A minibinder against holo-[acyl-carrier-protein] synthase

The starting design is a 92-residue minibinder that lays its second and third helices against holo-[acyl-carrier-protein] synthase from Clostridiaceae. All structures and binding changes here are computed predictions, not experimental observations.

Target sequence: MMILGSGVDIIEIERVAKTFSTRKKKERVFTSKEIERIGELNKASLAGCFAAKEACSKALGTGIRGISFVEMEVLKDELGKPYFNMELLSPHLKRVYGDKKMAVHLSLSHDKERAIAMVIIEEV

Starting design: GLEKFDRLIRIARDLAPKIADARERRVFRSHLEVLEAARDDPDAAPDDPDLRQNARSVAQIIRDLIRDGKFKADSGLTPGELRRIAAFARTF

Co-folded model of the target and the binder:
């Protein structure tokens, strides 16, 4: 077991809400599924989703050149646990780290003012 | 100050249409748009972590595109210009 990359990002919730105030602005960074799941009133979830993509970008390091923000799509399981859409992300992991069996771990948290995301990419 | 970030954005805006591969151009523009949004915040400051992170990402992509020769052959970009841009991008 080896950690191939890691990243953390912390961001102000109100800055993210302001930056992505319209659907048009959101669409360059967020997928339709993310936008519809989050809705217009859940600023903390929007900020968490963006922080997740930034943390993933840091974990990929020099590999970010080939991946857009919408390809770091955050999904939720039935219990509400966030995870990345591996159909979109796996090709980029293979490009960056080679043909390895890999897992990507995502953890999100927030308070009233800020959201934080942590990403760990490991060989399993 | 913020002048260094404004210069990076101007360079990136000029480079974006000159990227040869359509997909690589769209990816670069995705990162550039996030950097522009962070800069356009009226409360933006040079030590803002998000501004810094997004600038580093754009600068890294610029360096990689230059290293790998990813610009259109007829773009008008000279080797001297590319060296100066790469040197500037390394300061991020």
């Amino acid at each position: 077991m080896m950690i191939l990359g890691s990243g953390v990002d912390i961001i102000e919730i109100e800055r993210v809400a302001k930056t992505f105030s319209t659907r048009k602005k959101k669409e360059r960074v967020f997928t339709s599924k993310e936008i519809e799941r989050i809705g217009e009133l859940n600023k903390a979830s929007l900020a968490g989703c963006f922080a997740a993509k930034e943390a993933c970008s840091k974990a990929l390091g020099t590999g970010i050149r080939g991946i857009s923000f919408v390809e770091m799509e955050v999904l939720k399981d039935e219990l509400g646990k966030p995870y990345f859409n591996m159909e979109l992300l796996s090709p980029h992991l293979k490009r960056v780290y080679g043909d390895k069996k890999m897992a990507v771990h995502l953890s999100l948290s927030h308070d009233k003012e800020r959201a934080i995301a942590m990403v760990i990419i490991e060989e399993v | 100050g913020l002048e260094k970030f404004d210069r990076l954005i101007r360079i990136a805006r000029d480079l974006a249409p000159k990227i040869a591969d359509a997909r690589e151009r769209r990816v670069f523009r995705s990162h550039l748009e996030v950097l522009e949004a962070a800069r356009d915040d009226p409360d933006a400051a040079p030590d803002d972590p998000d501004l810094r992170q997004n600038a580093r990402s754009v600068a890294q992509i610029i360096r990689d595109l230059i290293r790998d020769g990813k610009f259109k052959a007829d773009s008008g970009l000279t080797p001297g210009e590319l060296r100066r841009i790469a040197a500037f991008a390394r300061t991020f």

Helix 2 runs from the target's loop at Gly66 and Ile67 across its Phe69 and Phe50. Helix 3 meets target Glu54, Lys58, Ile64 and Arg65, and the acidic loop between these helices faces target Arg15 and Lys18. Each mutant is made from the best design so far, which I call the working design.

We begin with Val27→Gly in helix 2, where the valine rests against target Gly66 and Ile67. Next to the starting design, this mutant is predicted to bind far better. Glycine only grazes the loop, while binder Arg23 trades its bonds to target Gly66 and Glu71 for packing against Gly66 and Arg95. Glycine usually costs a helix some stability, so I suspect relief of crowding outweighs that here. The swap is kept.

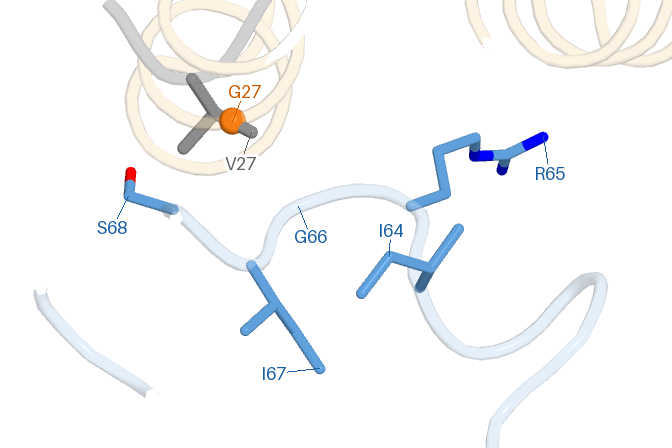
Val27→Gly beside target Gly66, Ile67 and Ser68, with the old side chain gray, the new residue orange and target residues blue. Each close-up shows one of several predicted models, with close polar atoms joined by dashes; the text follows the consensus of the predictions, so the two can differ.

Gln53→Lys changes a helix 3 glutamine that hydrogen-bonds to target Asp9, Glu54 and Lys58. In the model, the swap seems to hurt binding. Lysine forms a salt bridge with Asp9 but sits near the positive Lys58, probably a poor exchange for a neutral amide that suits either charge.

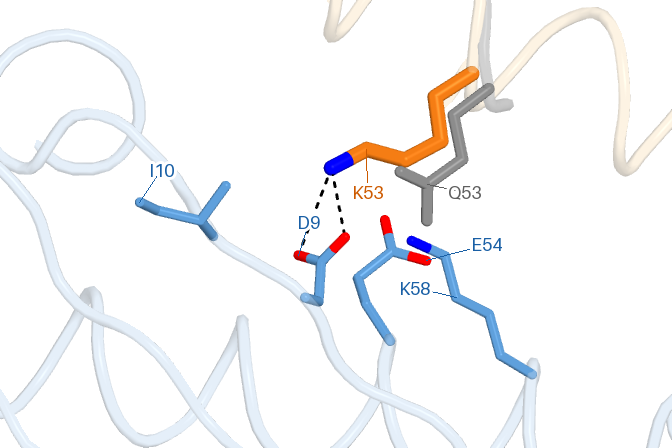
Gln53→Lys with target Asp9, Glu54 and Lys58.

Ser30→Arg replaces a helix 2 serine that lies against target Ser68 and hydrogen-bonds to the backbone of Phe69. The mutant is predicted to perform far worse than the working design. It cannot be placed reliably on the target, so I can only guess that arginine is too large for the site.

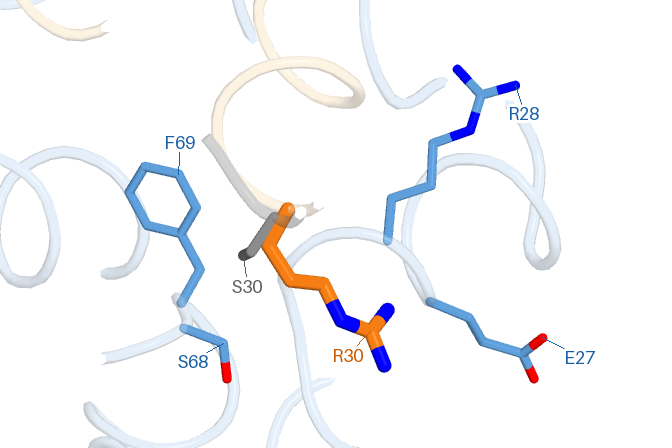
Ser30→Arg with target Arg28, Ser68 and Phe69.

Next door, His31→Ile alters a residue that touches target Ile64 and Phe69 and hydrogen-bonds to the backbone of Ile67. Carrying it, the binder is expected to bind far worse than the working design. No dependable arrangement of the complex emerges, but isoleucine's side chain cannot supply that hydrogen bond, which may be the trouble.

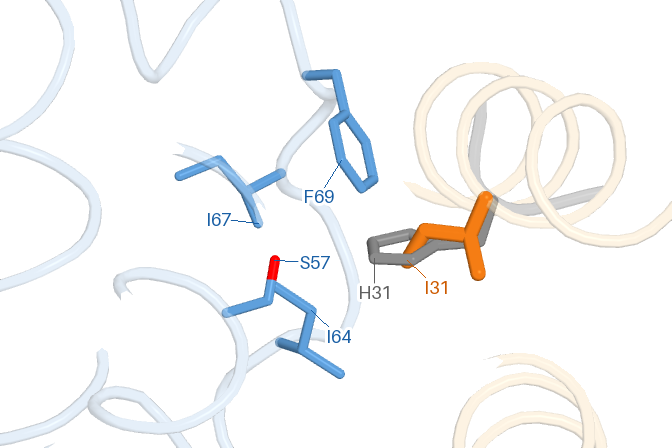
His31→Ile with target Ile64, Ile67 and Phe69.

Asp41→Ser sits in the connecting loop, where the aspartate forms salt bridges with target Arg15 and Lys18. Predicted affinity is improved. Serine merely brushes target Lys18 and Thr19, so the contacts do not explain the gain; perhaps the bridges did not repay the cost of drawing charges out of water. Ser41 joins Gly27 in the working design.

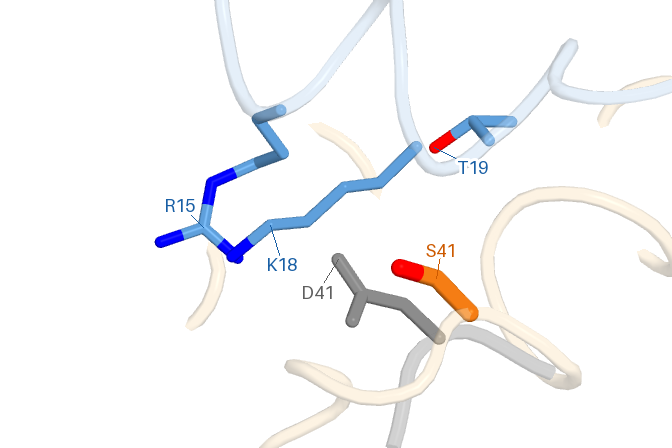
Asp41→Ser with target Arg15, Lys18 and Thr19.

Gln53→Arg returns to the helix 3 glutamine, now hydrogen-bonded to target Asp9 and Lys58 and packed against the latter. Should this swap be made, recognition of the target is expected to deteriorate. Arginine pairs with target Asp9 and Glu54 but gives up Lys58, suggesting that the glutamine's fit is worth more than added salt bridges.

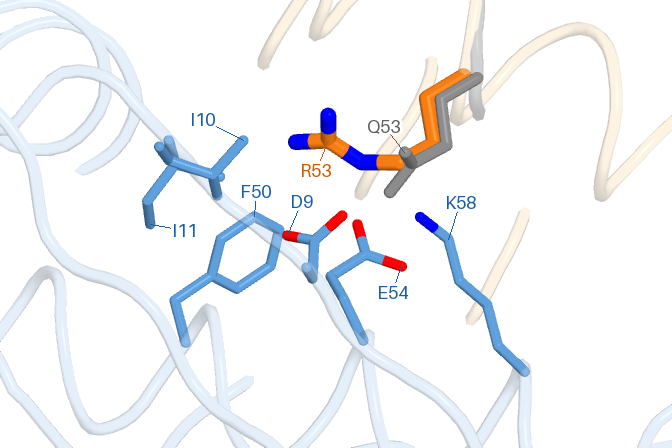
Gln53→Arg with target Asp9, Glu54 and Lys58.

Further along helix 3, Ile61→Thr changes a residue that leans on target Arg65. Next to the working design, the mutant binds far worse in the model. Threonine still reaches Arg65, but binder Asp64 no longer packs there. The arginine's aliphatic stem probably needs a larger, more hydrophobic partner.

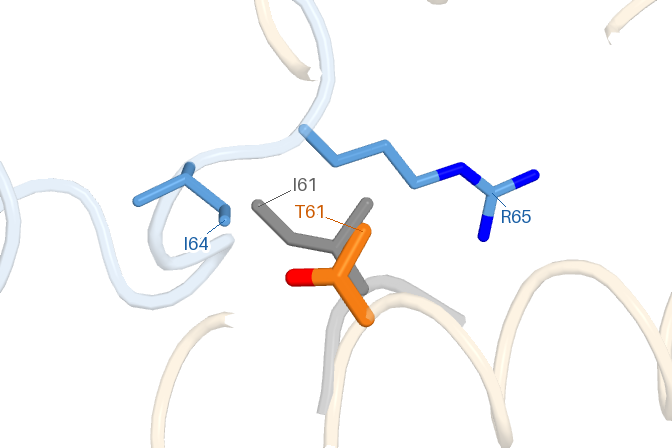
Ile61→Thr with target Ile64 and Arg65.

Ala37→Leu enlarges a helix 2 residue that just skims target Thr19 and Phe20. The swap seems not to matter for predicted binding. Leucine reaches target Phe20, Lys25 and Arg28, so there appears to be room, though filling it brings no clear return. Alanine stays.

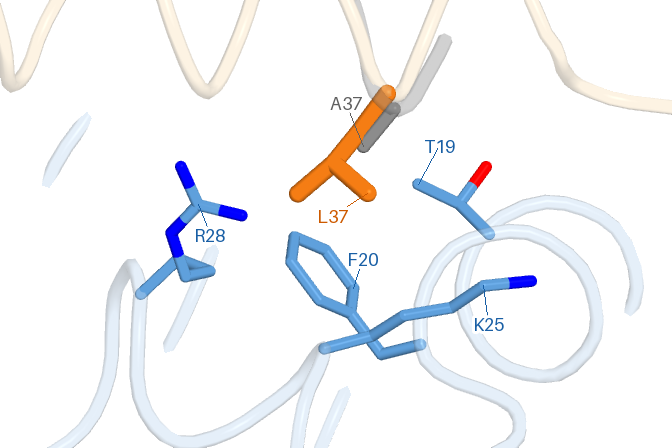
Ala37→Leu with target Phe20, Lys25 and Arg28.

Val34→Ser changes the helix 2 residue seated on target Phe50 and Phe69. This mutant is computed to perform far worse than the working design. Serine keeps Phe69 but loses Phe50, and binder Arg23 stops packing against target Arg95. A small hydroxyl side chain is presumably poor cover for an aromatic patch.

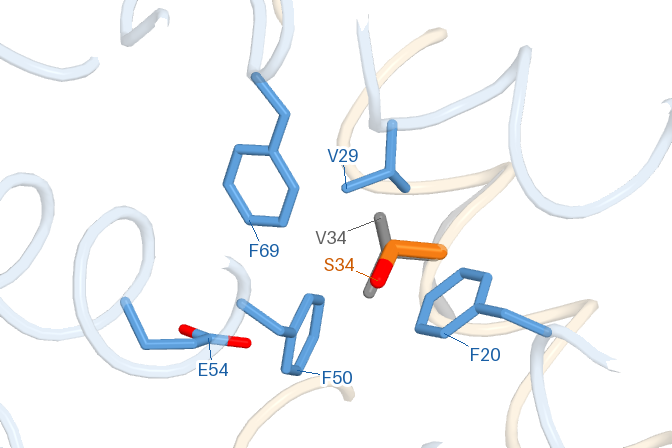
Val34→Ser with target Phe50 and Phe69.

Arg23→Tyr lies early in helix 2, where the arginine rests on target Gly66 and, despite their shared charge, Arg95. With tyrosine, the binder is predicted to bind far worse than the working design. The ring contacts target Gly66 and His92 and hydrogen-bonds to Glu71 and His92, but leaves Arg95. Those new bonds apparently cannot replace the arginine's fit.

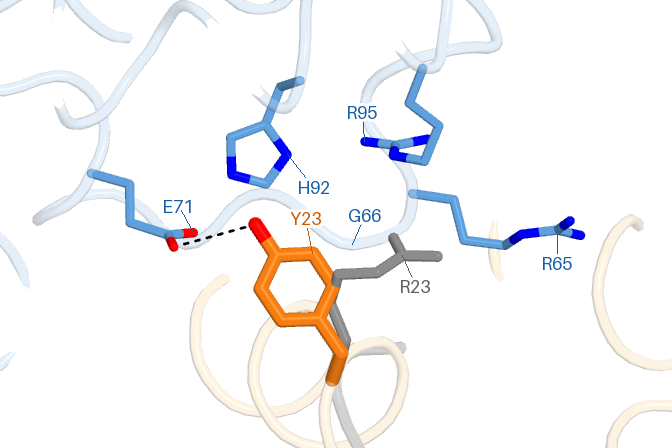
Arg23→Tyr with target Gly66, Glu71, His92 and Arg95.

Glu24→Tyr replaces the neighboring glutamate, which lies along target Arg65 and forms a salt bridge with it. Computed affinity is compromised. Tyrosine packs against target Arg65 and Gly66, while binder Leu65 loses touch with Arg65. Despite new contacts elsewhere, the missing charge pair is a likely cost.

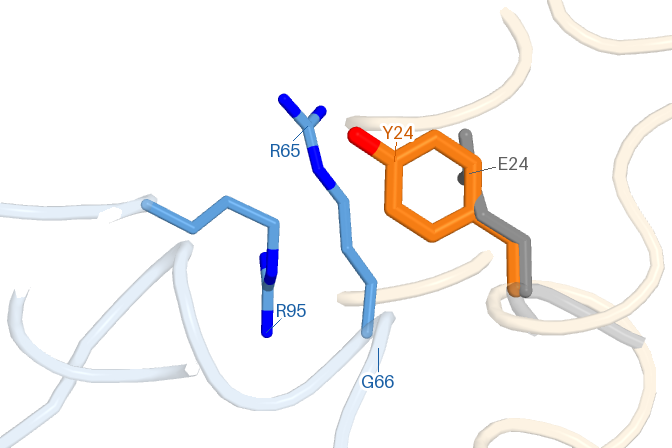
Glu24→Tyr with target Arg65 and Gly66.

Arg23→Lys keeps the charge of the arginine that meets target Gly66 and Arg95. If the swap is made, recognition is predicted to weaken. Lysine makes only glancing contact with target Gly66, Glu71 and His92, and the contacts of helix 3 shift too. Positive charge alone seems insufficient; arginine's reach and flat guanidinium group may be what count.

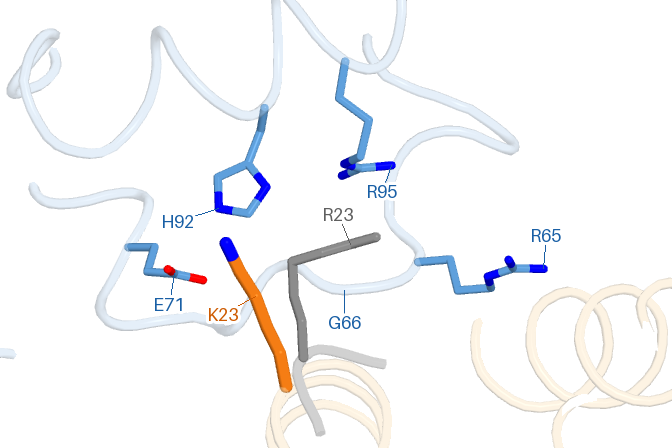
Arg23→Lys with target Gly66, Glu71, His92 and Arg95.

Asp50→Trp puts a large ring on helix 3, where the aspartate hardly reaches target Ile11 and Arg15. Beside the working design, the mutant is modelled as binding about equally well. Tryptophan spreads over target Ile11, Arg15, Thr19, Phe20 and Phe50 and hydrogen-bonds to Glu54. The contacts do not explain why this buys nothing, and the swap is not kept.

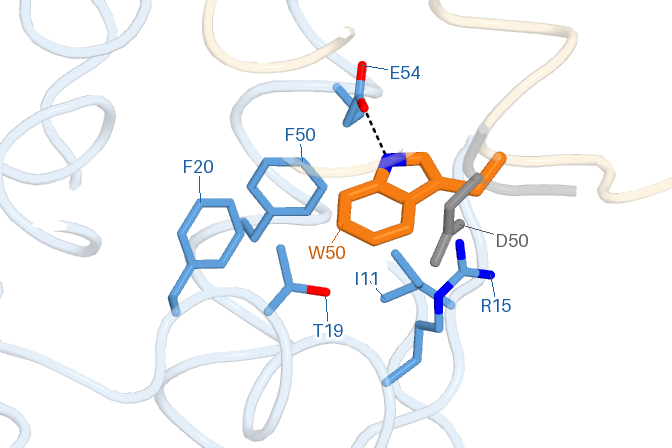
Asp50→Trp with target Ile11, Arg15, Phe20, Phe50 and Glu54.

Arg23→His places a compact ring where the arginine lies against target Gly66 and Arg95. This seems to hurt predicted binding badly. Histidine hydrogen-bonds to the backbone of target Gly66 and touches His92. Like tyrosine and lysine, it misses Arg95, which supports the idea that arginine's shape matters.

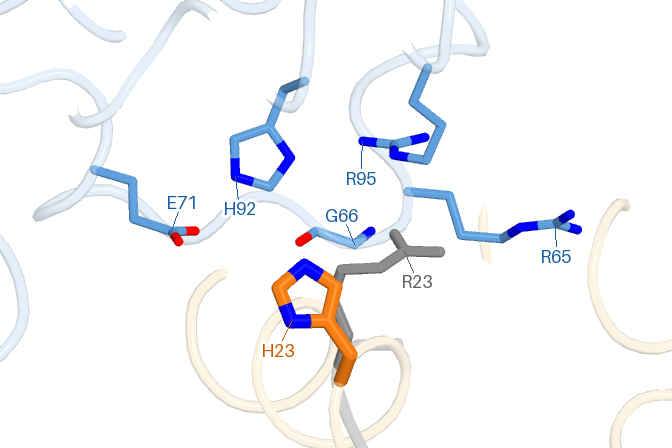
Arg23→His with target Gly66, His92 and Arg95.

Thr91→Ala is in helix 4, at a position with no persistent target contact. The mutant is predicted to perform on par with the working design. Alanine does not engage the target either, which probably explains the indifference. Threonine stays.

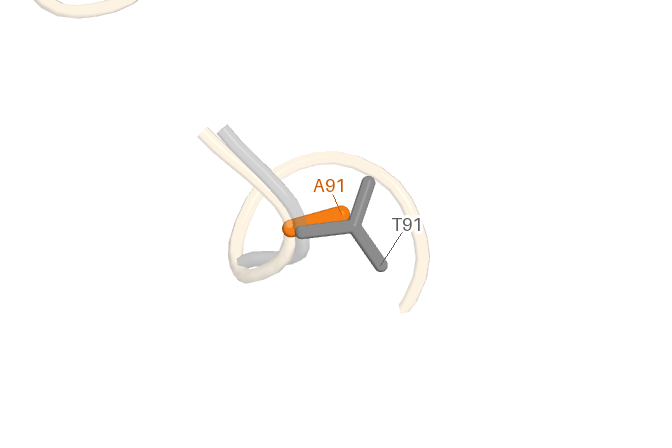
Thr91→Ala, with no target residue near enough to draw.

Ser30→Thr adds a methyl group to the serine that touches target Ser68 and bonds to the Phe69 backbone. Carrying threonine, the binder is expected to bind far worse than the working design. The Ser68 contact survives, but the hydrogen bond goes, and binder Arg23 moves from target Arg95 to Glu71. Taken with Ser30→Arg, this suggests a site with little room beyond serine.

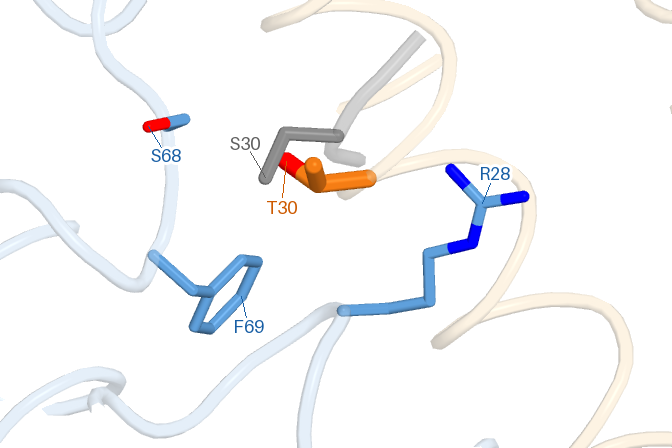
Ser30→Thr with target Arg28, Ser68 and Phe69.

Gln53→Lys comes up again, now with Ser41 in place and the glutamine bonded to target Asp9 and Lys58. Predicted affinity is reduced. Lysine once more pairs with Asp9 and gives up the hold on Lys58, a loss shared by every swap tried here and plausibly the cause.

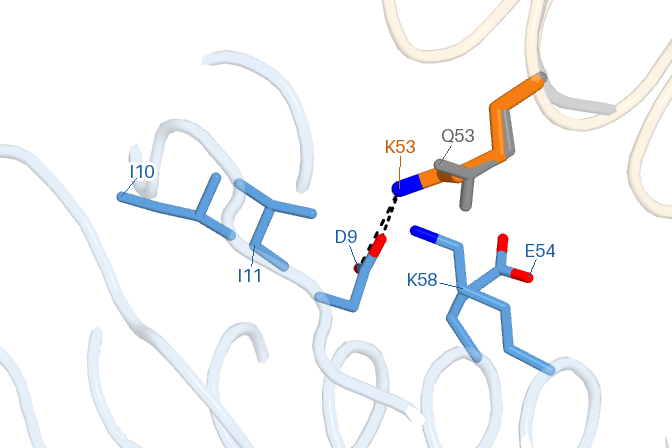
Gln53→Lys with target Asp9, Ile11, Glu54 and Lys58.

Lys70→Asp reverses a charge in the loop after helix 3, where the lysine sits near target Arg65. With this swap, recognition is expected to continue essentially unaltered. Aspartate gains a salt bridge to Arg65, but binder Asp64 loses its backbone hydrogen bond to that residue and binder Leu65 its packing. The effects may cancel, and lysine stays.

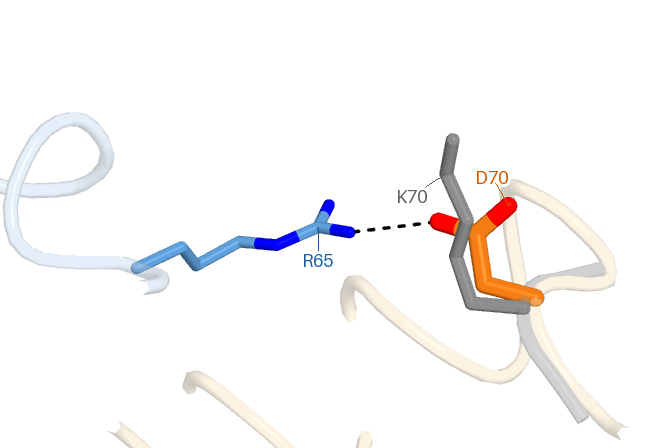
Lys70→Asp with target Arg65.

Ala38→Leu lengthens a residue late in helix 2 that lightly touches target Thr19. Next to the working design, the mutant is predicted to bind better. Leucine settles against Thr19, with a backbone hydrogen bond to target Arg15, and binder Ser41 now hydrogen-bonds to both. A snugger fit at this end probably outweighs the bond lost between binder Gln53 and target Asp9. The swap is kept.

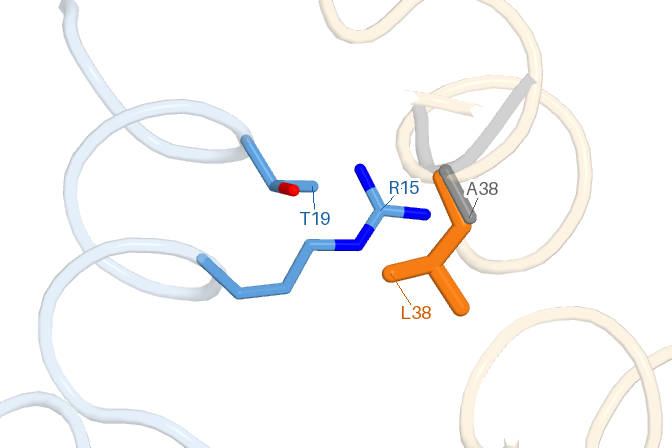
Ala38→Leu with target Arg15 and Thr19.

The best design of the series thus carries Val27→Gly, Ala38→Leu and Asp41→Ser. Its interface is modelled with confidence, and it is predicted to bind far better than the start.

Final design: GLEKFDRLIRIARDLAPKIADARERRGFRSHLEVLEALRDSPDAAPDDPDLRQNARSVAQIIRDLIRDGKFKADSGLTPGELRRIAAFARTF

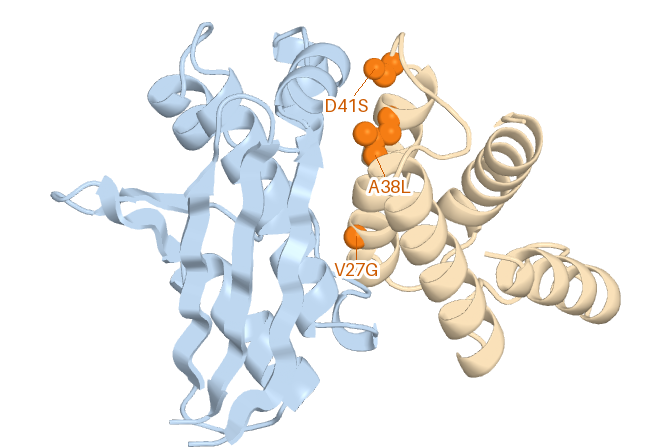
The whole final complex, with the target pale blue, the binder pale orange and side chains that differ from the start as orange spheres.

What the predictions favor is a helix 2 fitted closely to the target's Ile64 to Phe69 stretch. On the binder, that means glycine at 27, Ser30 and His31 to hydrogen-bond to the target backbone, a hydrophobic Val34 over the phenylalanines, and a long arginine at 23. Around target Arg65 they favor an acid at binder position 24 and hydrophobic bulk at 61, and beside target Lys58 a neutral glutamine at 53. Near target Arg15 and Thr19 they prefer leucine at binder position 38 and serine at 41.

They argue against enlarging binder Ser30, putting small polar residues at 34 or 61, adding positive charge at 53, or trading away Arg23, Glu24 or His31. Extra bulk at 37 or 50 and a salt bridge from 70 make little difference, so in these models a close fit counts for more than simply adding contacts.